User: The target is a bacterial RiboL-PSP-HEPN domain-containing protein, and the binder is a nanobody, numbered sequentially.

Target: MSPTSEDLEDFHDKVKKMDLVLSKLGTTEVNRSEILTGLASLAKDWLRVASELRNTADGYLPSLDPYDKAMAEVLSLTKQRTRVSTFRARLKPFVGNLLDDVVVPLMRFEGSPSQAAARQLQELFATSVSQEEMAYVQEAARCSSVHAHRAAIIMLWAAGVARLHNQIQLVGFAAFNAAAAAASAKKGAPYNRITKGLTVNSVAELQRSRDADILAVGMELWLYDLQAFEEQDRLLSIRNSAAHPGMFMPVALDVRQFAEKLRRYIFDLVK

Starting nanobody: EVQLVESGGGLVQAGGSLRLSCVASGIPVSNIGAAWYRQPPGNERDWVATIREDGTLYADSVKGRFTVSRDNAKNTLYLQMNSLEPEDTATYYCWDMWRNIWGQGTLVTVSS

Computed backbone of the complex, before any changes:
């Protein structure tokens, strides 16, 4: 998805090869369609890559605007008879400067602690998760990669809730509602805090339900024991701190610990 | 390896009774997250009962007519079905929800 330093090295090599081809043409103008197609392809590839780099590595790279302008001009020039020297002038910044301006800074970004932390989150959830759950984990990893640690915790919790919602759909809403009624009849925490008259008859209603209710009814369904419920409730409290205004300022270690407990107390227990 | 095997299904007249068995192997039956489901012909799987320490939860459609019991010595869960109706016709499944393991099912046909 995101362009790598290796992708940019490959792009740089392609530009150097095209520049060499242009240098060895025996004509003043580019008159071969395969060369014009190759130039247009390079220009389109750069503009796509540059757009993606701005989204993922902003703040680590110098401005890409001169490179974008050059390749936009290349793309336009392939639609008309154009001198070899004109194309070569537009490629010159790529040949001469791309390694120092983009590739090396991107290598430094890729090795950063924030990128290492993001990869660790993805690896922790590499197995036994659904496509929907992985989408939340991947978003959490993107947040972690840019030091957005509160957002990462919120997205990780959403992945855990998706797991619980999927299991409830497998168990069926009739079973969930019977468990909610039975749990509501019990005294003491957490049962006395369950929403009165809790019933769920659709996925939409499930998605609007309080997470605290889902956890307590899940325990009543025997999806997990009291110890697991208590850890899940603690994770919910941490998510609430991350989601509400306040002084909670988690660091990368807090995100990793949250993710490890989420894996252990939801994903490993609820299949 | 944990396995669940249902048996005891068959043809029965409306108003009759039938007892289904779910034999667990590879783990004590007390250590599974046991539930009974049924799938009527051409329809989605319906919840029947969830077996818990605090007692069994039953679907409204079977409450008072169906009873779950357990024989730990035989490592078996039972579903006693009384006052059977044609709408009880289904393939009945035992499920370990903690391991997401289903049995193969046993067909119950209730004739009018």

Reply: All structures and binding outcomes here are computed predictions, and none has been measured.

User: What do E53P and D54G do in the binder's CDR2?

Reply: The variant comes out ahead in the prediction and becomes the incumbent. P53 rests against target W222, as E53 did. D54 formed a salt bridge with target K186 but also sat near the like charge of target E220, whereas G54 makes no lasting contact. Shedding two acidic side chains may ease repulsion, though neither substitution can take the credit alone.

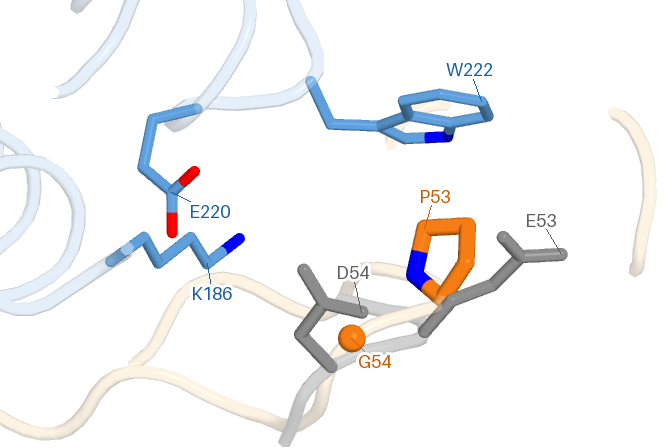
E53P and D54G with target K186, E220 and W222; old side chains are gray, new ones orange and target residues blue. In every panel, a dashed line is a polar contact in that particular model; the description keeps to bonds found in a majority of the models.

User: What about L57Q, also in CDR2?

Reply: It is predicted to diminish binding sharply. L57 lies against A179 in a target helix, and with glutamine there is no reliable model of the complex. A polar amide is probably a poor partner for alanine's methyl group.

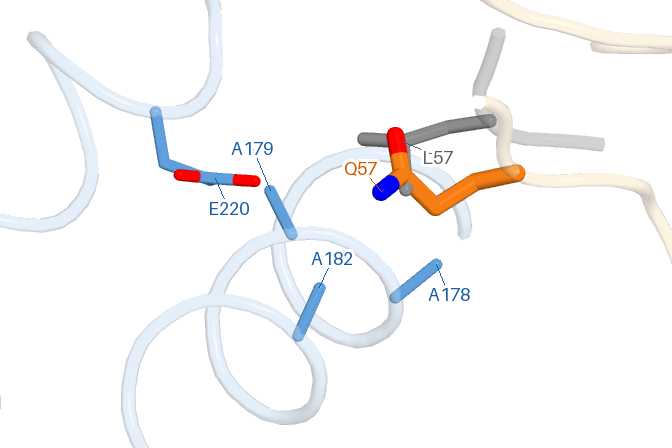
L57Q with target A178, A179, A182 and E220.

User: How do W95M, M97Y, R99W and N100F fare together in CDR3?

Reply: Predicted binding is improved, and all four carry forward in the new incumbent. F100 lies against target Q167, L170, V171 and L223, where N100 only grazed L170 and K271. Y97 gives up methionine's backbone hydrogen bond to target Q167 and its contact with W222, but keeps L223 and adds V171 and L221. W99 leans on target K271, which R99 hardly reached, while M95 loosens tryptophan's hold on L170 and V171.

Elsewhere, binder L57 adds target A178, W98 trades target W222 for V270, and R52 loses its packing against E220. The new rings plausibly cover this largely nonpolar surface better, but their separate contributions are unknown.

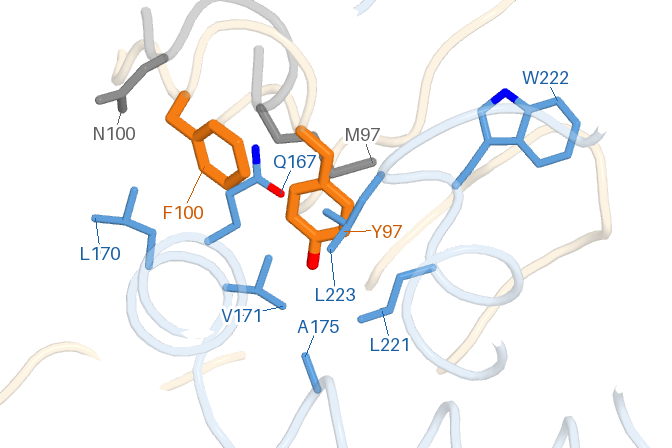
M97Y and N100F with target Q167, L170, V171, L221, W222 and L223.

User: And I32L and G33A in CDR1, with Y97I and F100I?

Reply: This variant scores far below the incumbent and has no dependable placement on the target. Binder I32 and G33 only brushed the target around W222, whereas Y97 and F100 both covered V171 and L223. Replacing two broad rings with isoleucines may leave gaps, although the CDR1 substitutions could also be responsible.

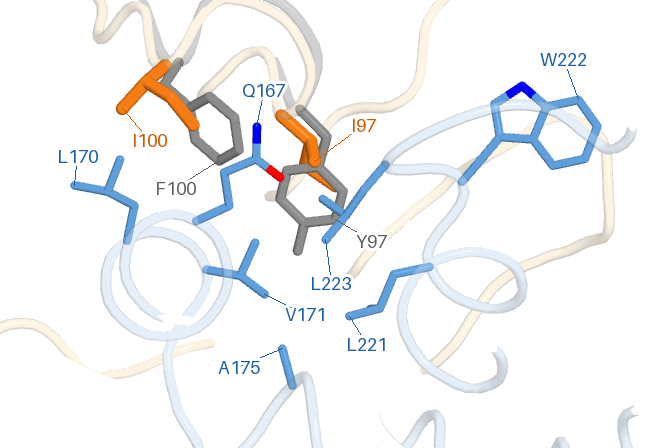
F100I and Y97I, overlaid on the incumbent's pose, with target Q167, L170, V171, L221 and L223.

User: What happens with R52Y in CDR2 plus Y97F?

Reply: The pair is disfavored by the calculation. F97 touches the same target residues as Y97: V171, L221 and L223. R52 had a salt bridge to target E220 and a hydrogen bond to its backbone, lay against W222, and sat near the like charge of K186. Y52 loses the charge interactions but hydrogen-bonds to E220 and touches both E220 and W222. With so much preserved, the contacts don't reveal which substitution is costly.

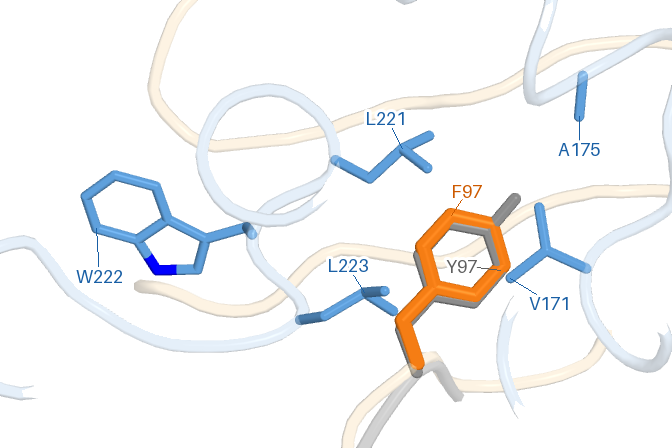
Y97F with target V171, A175, L221, W222 and L223.

User: Suppose CDR1 takes N31T, alongside L57S, Y97E and F100Y?

Reply: Predicted binding is greatly reduced, and no convincing complex emerges. In the incumbent, binder N31 makes a backbone hydrogen bond to target W222, while the other three positions cover mostly nonpolar surface. Serine, glutamate and tyrosine all add polarity there. A charge beside target V171, L221 and L223 seems especially unsuitable, but it is not tested alone.

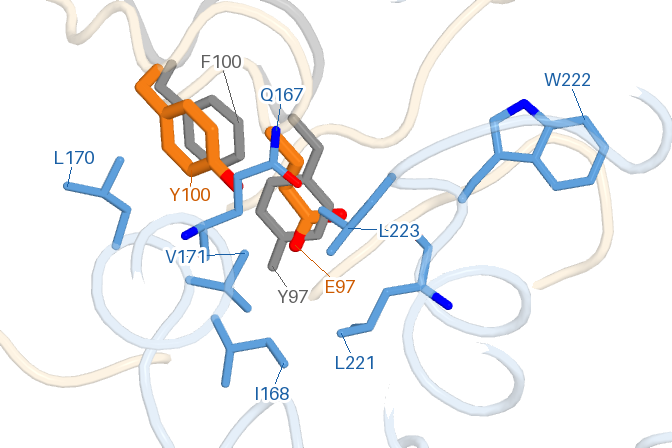
F100Y and Y97E, overlaid on the incumbent's pose, with target Q167, L170, V171, L221 and L223.

User: What does P28A do in CDR1?

Reply: Predicted binding is essentially unchanged, so the incumbent keeps P28. Neither proline nor alanine makes sustained contact with the target, which probably explains the indifference.

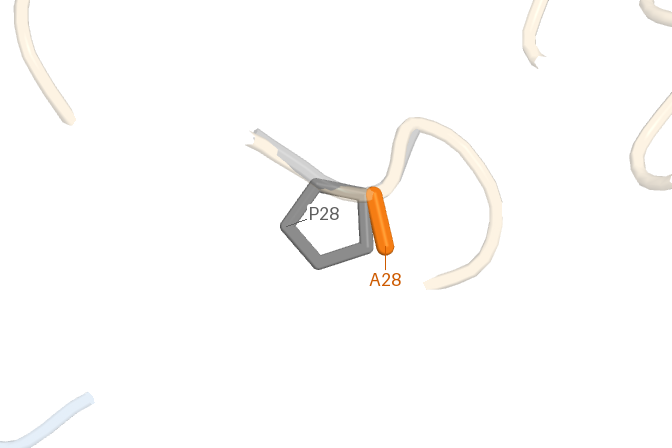
P28A, with no target residue near enough to draw.

User: How about I32W, R52Y, P53Q and L57G across CDR1 and CDR2?

Reply: They come out far behind in the prediction. W32 settles against target W222, which I32 only skimmed, and binder G33 gains a backbone-to-backbone hydrogen bond with it. Q53 keeps proline's contact with W222. Y52 lies against target E220 and L221, without arginine's salt bridge, hydrogen bond or W222 contact. G57 leaves target A178 and A179 altogether. Uncovering those alanines may outweigh the gains, though the other substitutions could contribute.

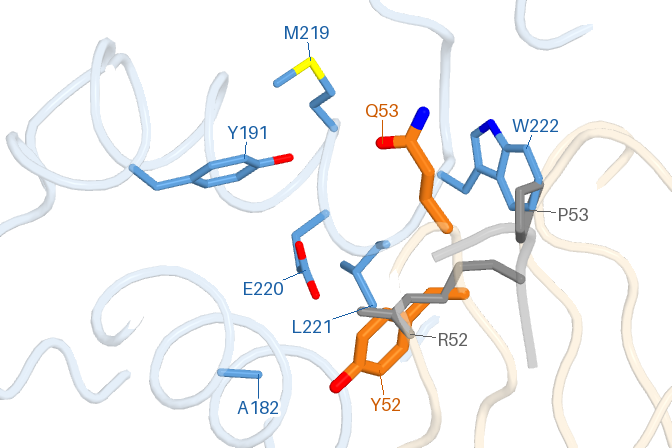
R52Y and P53Q with target M219, E220, L221 and W222.

User: What about L57V alone?

Reply: It scores far below the incumbent, with no trustworthy binding arrangement. Valine is nonpolar like leucine, but it is shorter and branches closer to the backbone. Covering target A178 and A179 therefore seems to require suitable reach and shape as well as hydrophobicity.

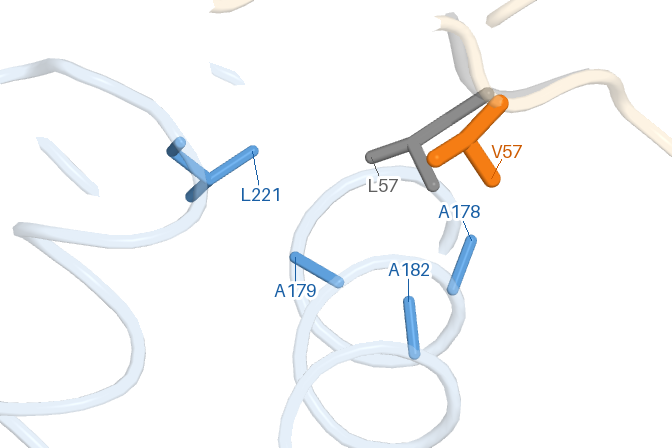
L57V, overlaid on the incumbent's pose, with target A178, A179, A182 and L221.

User: And I32T and G33Y, combined with T50I and L57I in CDR2?

Reply: The calculation strongly disfavors this variant and finds no settled position for it. Binder I32, G33 and T50 had only glancing contacts: I32 with target W222, G33 with L221 and W222, and T50 with A175. Larger side chains at 33 and 50 might crowd the interface, and isoleucine changes the shape facing A178 and A179. These effects cannot be separated here.

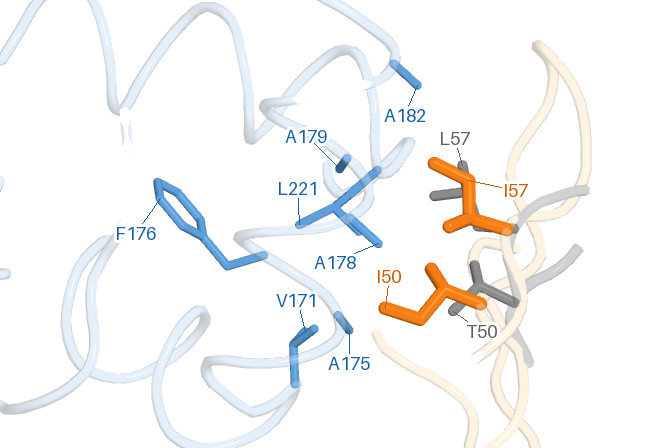
L57I and T50I, overlaid on the incumbent's pose, with target V171, A175, A178 and A179.

User: What does Y97L do by itself?

Reply: It is predicted to diminish binding greatly. Tyrosine spans target V171, L221 and L223, but leucine only grazes them, and neighboring binder W98 loses target V270. Leucine apparently lacks the length and flat surface to fill this space.

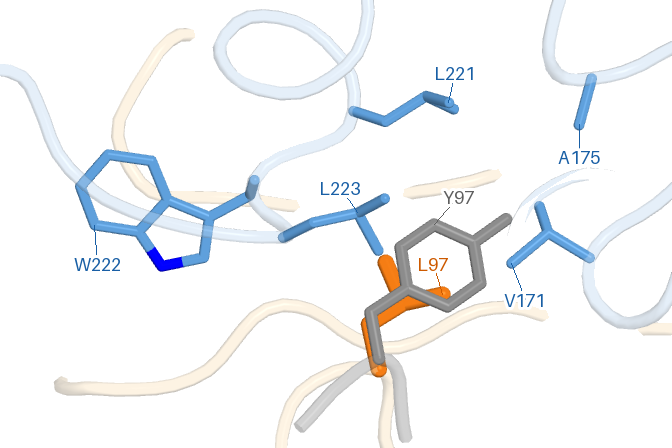
Y97L with target V171, A175, L221, W222 and L223.

User: How does Y97W fare with G33R?

Reply: The pair comes out well behind in the prediction. W97 keeps target V171 and L221 and trades L223 for A175. R33 lies against target W222 and L223 and hydrogen-bonds to their backbones, far more contact than glycine made. However, binder W98 loses target V270, and W99 loses K271. The added bulk may displace CDR3.

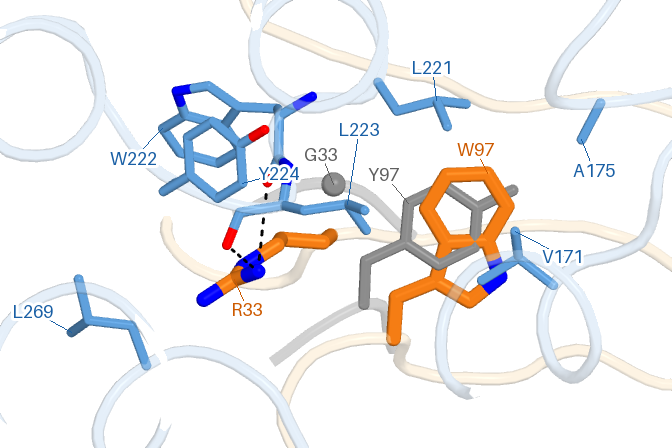
Y97W and G33R with target V171, A175, L221, W222 and L223.

User: And G33R alone?

Reply: Predicted binding is again greatly reduced. R33 touches target W222 and hydrogen-bonds to the backbone of L223. Binder R52 gains packing against target E220, while W98 exchanges V270 for L269 and a backbone-to-backbone hydrogen bond with K271. These added contacts don't explain the drop; perhaps fitting a long, charged side chain beside the target loop is costly. Since G33R suffices for a large loss, the previous result cannot be pinned on Y97W.

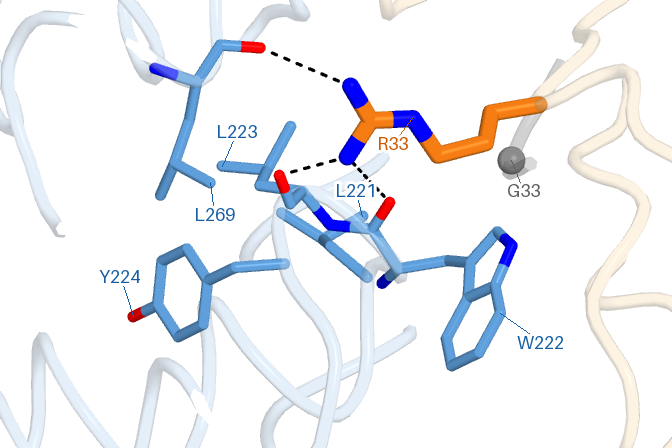
G33R with target L221, W222, L223, Y224 and L269.

User: What about R52H with L57F?

Reply: Together they score far below the incumbent. H52 loses the salt bridge to target E220, but keeps the hydrogen bond to its backbone and lies against L221 and W222. F57 retains target A178 and A179 and reaches on to A182 and E220. The ring may be too bulky for this spot, though the contacts give no clear cause.

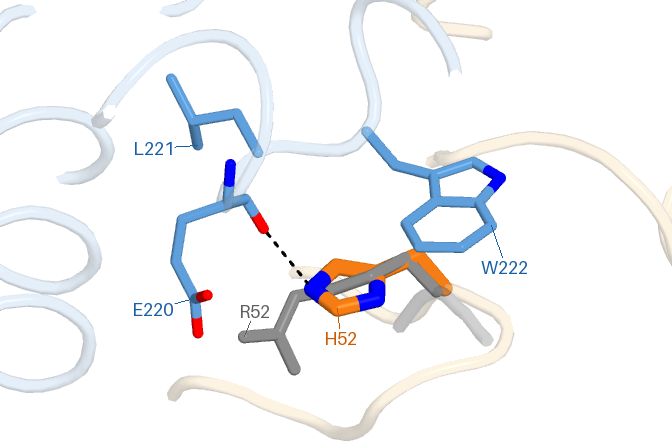
R52H with target E220, L221 and W222.

User: What happens with L57P and Y97K?

Reply: The calculation heavily disfavors them and yields no credible complex. Proline restricts the backbone and lacks leucine's reach toward target A178 and A179. Lysine brings a charge to where tyrosine covered target V171, L221 and L223. Either could plausibly disrupt the fit.

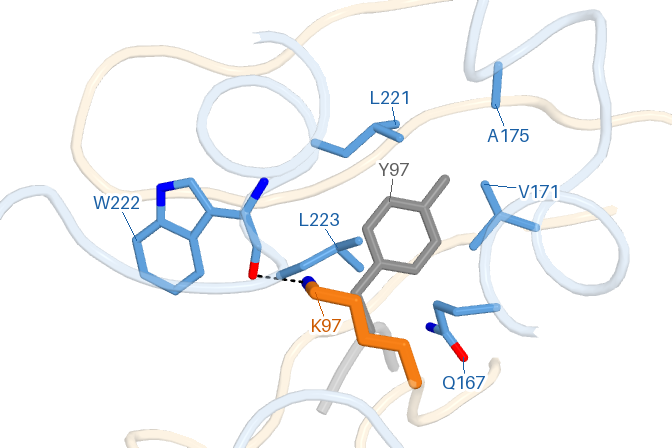
Y97K with target Q167, V171, L221, W222 and L223.

User: How does R52T do?

Reply: It is predicted to boost binding and becomes the incumbent. Threonine gives up the salt bridge and hydrogen bond to target E220, keeps W222 and adds L221, while binder W98 loses target V270. The positive charge near target K186 also disappears. The tyrosine and histidine variants removed that charge too and fell behind, though both carried other substitutions. Threonine's compact fit may therefore matter, and the salt bridge appears dispensable.

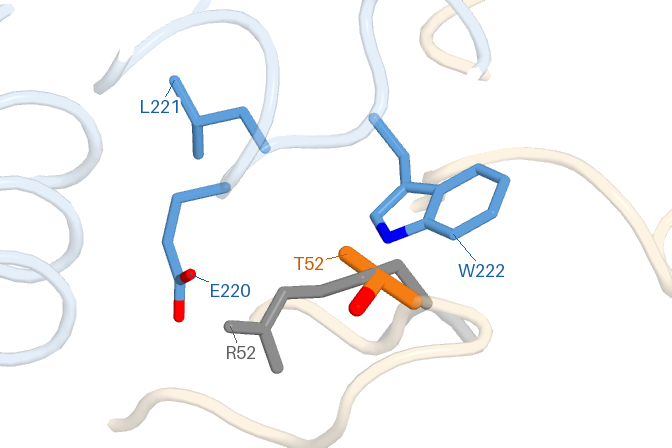
R52T with target E220, L221 and W222.

User: And P53L with L57I?

Reply: This variant scores below the incumbent and is not kept. L53 retains proline's contact with target W222, adding M219 and a backbone-to-backbone hydrogen bond with E220. I57 still touches target A178 and A179, and binder F100 picks up target L223. The contacts don't account for the decline, though losing proline's rigidity or leucine's shape could.

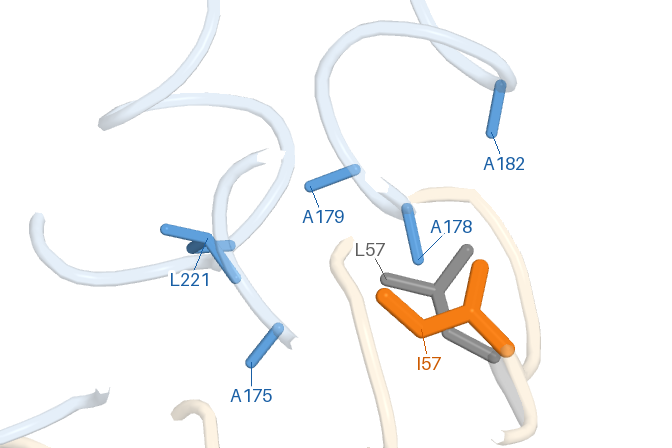
L57I with target A175, A178, A179, A182 and L221.

User: Which design is best overall, and what does this target want?

Reply: The best carries R52T, E53P, D54G, W95M, M97Y, R99W and N100F. It scores far above the starting nanobody, with a confidently predicted interface.

Final nanobody: EVQLVESGGGLVQAGGSLRLSCVASGIPVSNIGAAWYRQPPGNERDWVATITPGGTLYADSVKGRFTVSRDNAKNTLYLQMNSLEPEDTATYYCMDYWWFIWGQGTLVTVSS

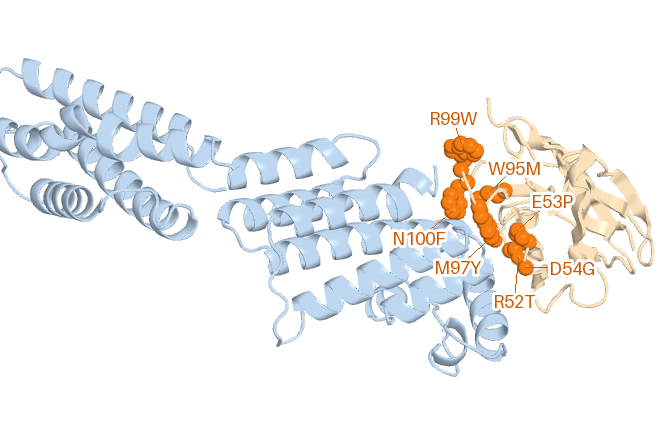
The final complex, with the target pale blue, the binder pale orange and side chains that differ from the start as orange spheres.

The predictions favor broad, largely nonpolar coverage. In CDR3, Y97 spans target V171, L221 and L223, F100 covers Q167, L170 and V171, and W98 and W99 lie against K271. Aromatic side chains are favored here, with direct evidence only at 97. In CDR2, they favor compact, uncharged T52 and P53 against target W222, and leucine at 57 against A178 and A179. The framework also contributes, although it was never varied: Y37 touches target V171 and hydrogen-bonds to its backbone, and W47 covers A174, A175 and A178.

The predictions argue against glutamine or valine at binder position 57, leucine at 97 and arginine at 33, each of which causes a large loss alone. More tentatively, they suggest keeping 33 small, keeping charge away from 97 and leaving L57 in place, since every variant replacing it falls behind. Extra contacts or hydrogen bonds do not by themselves bring better predicted binding.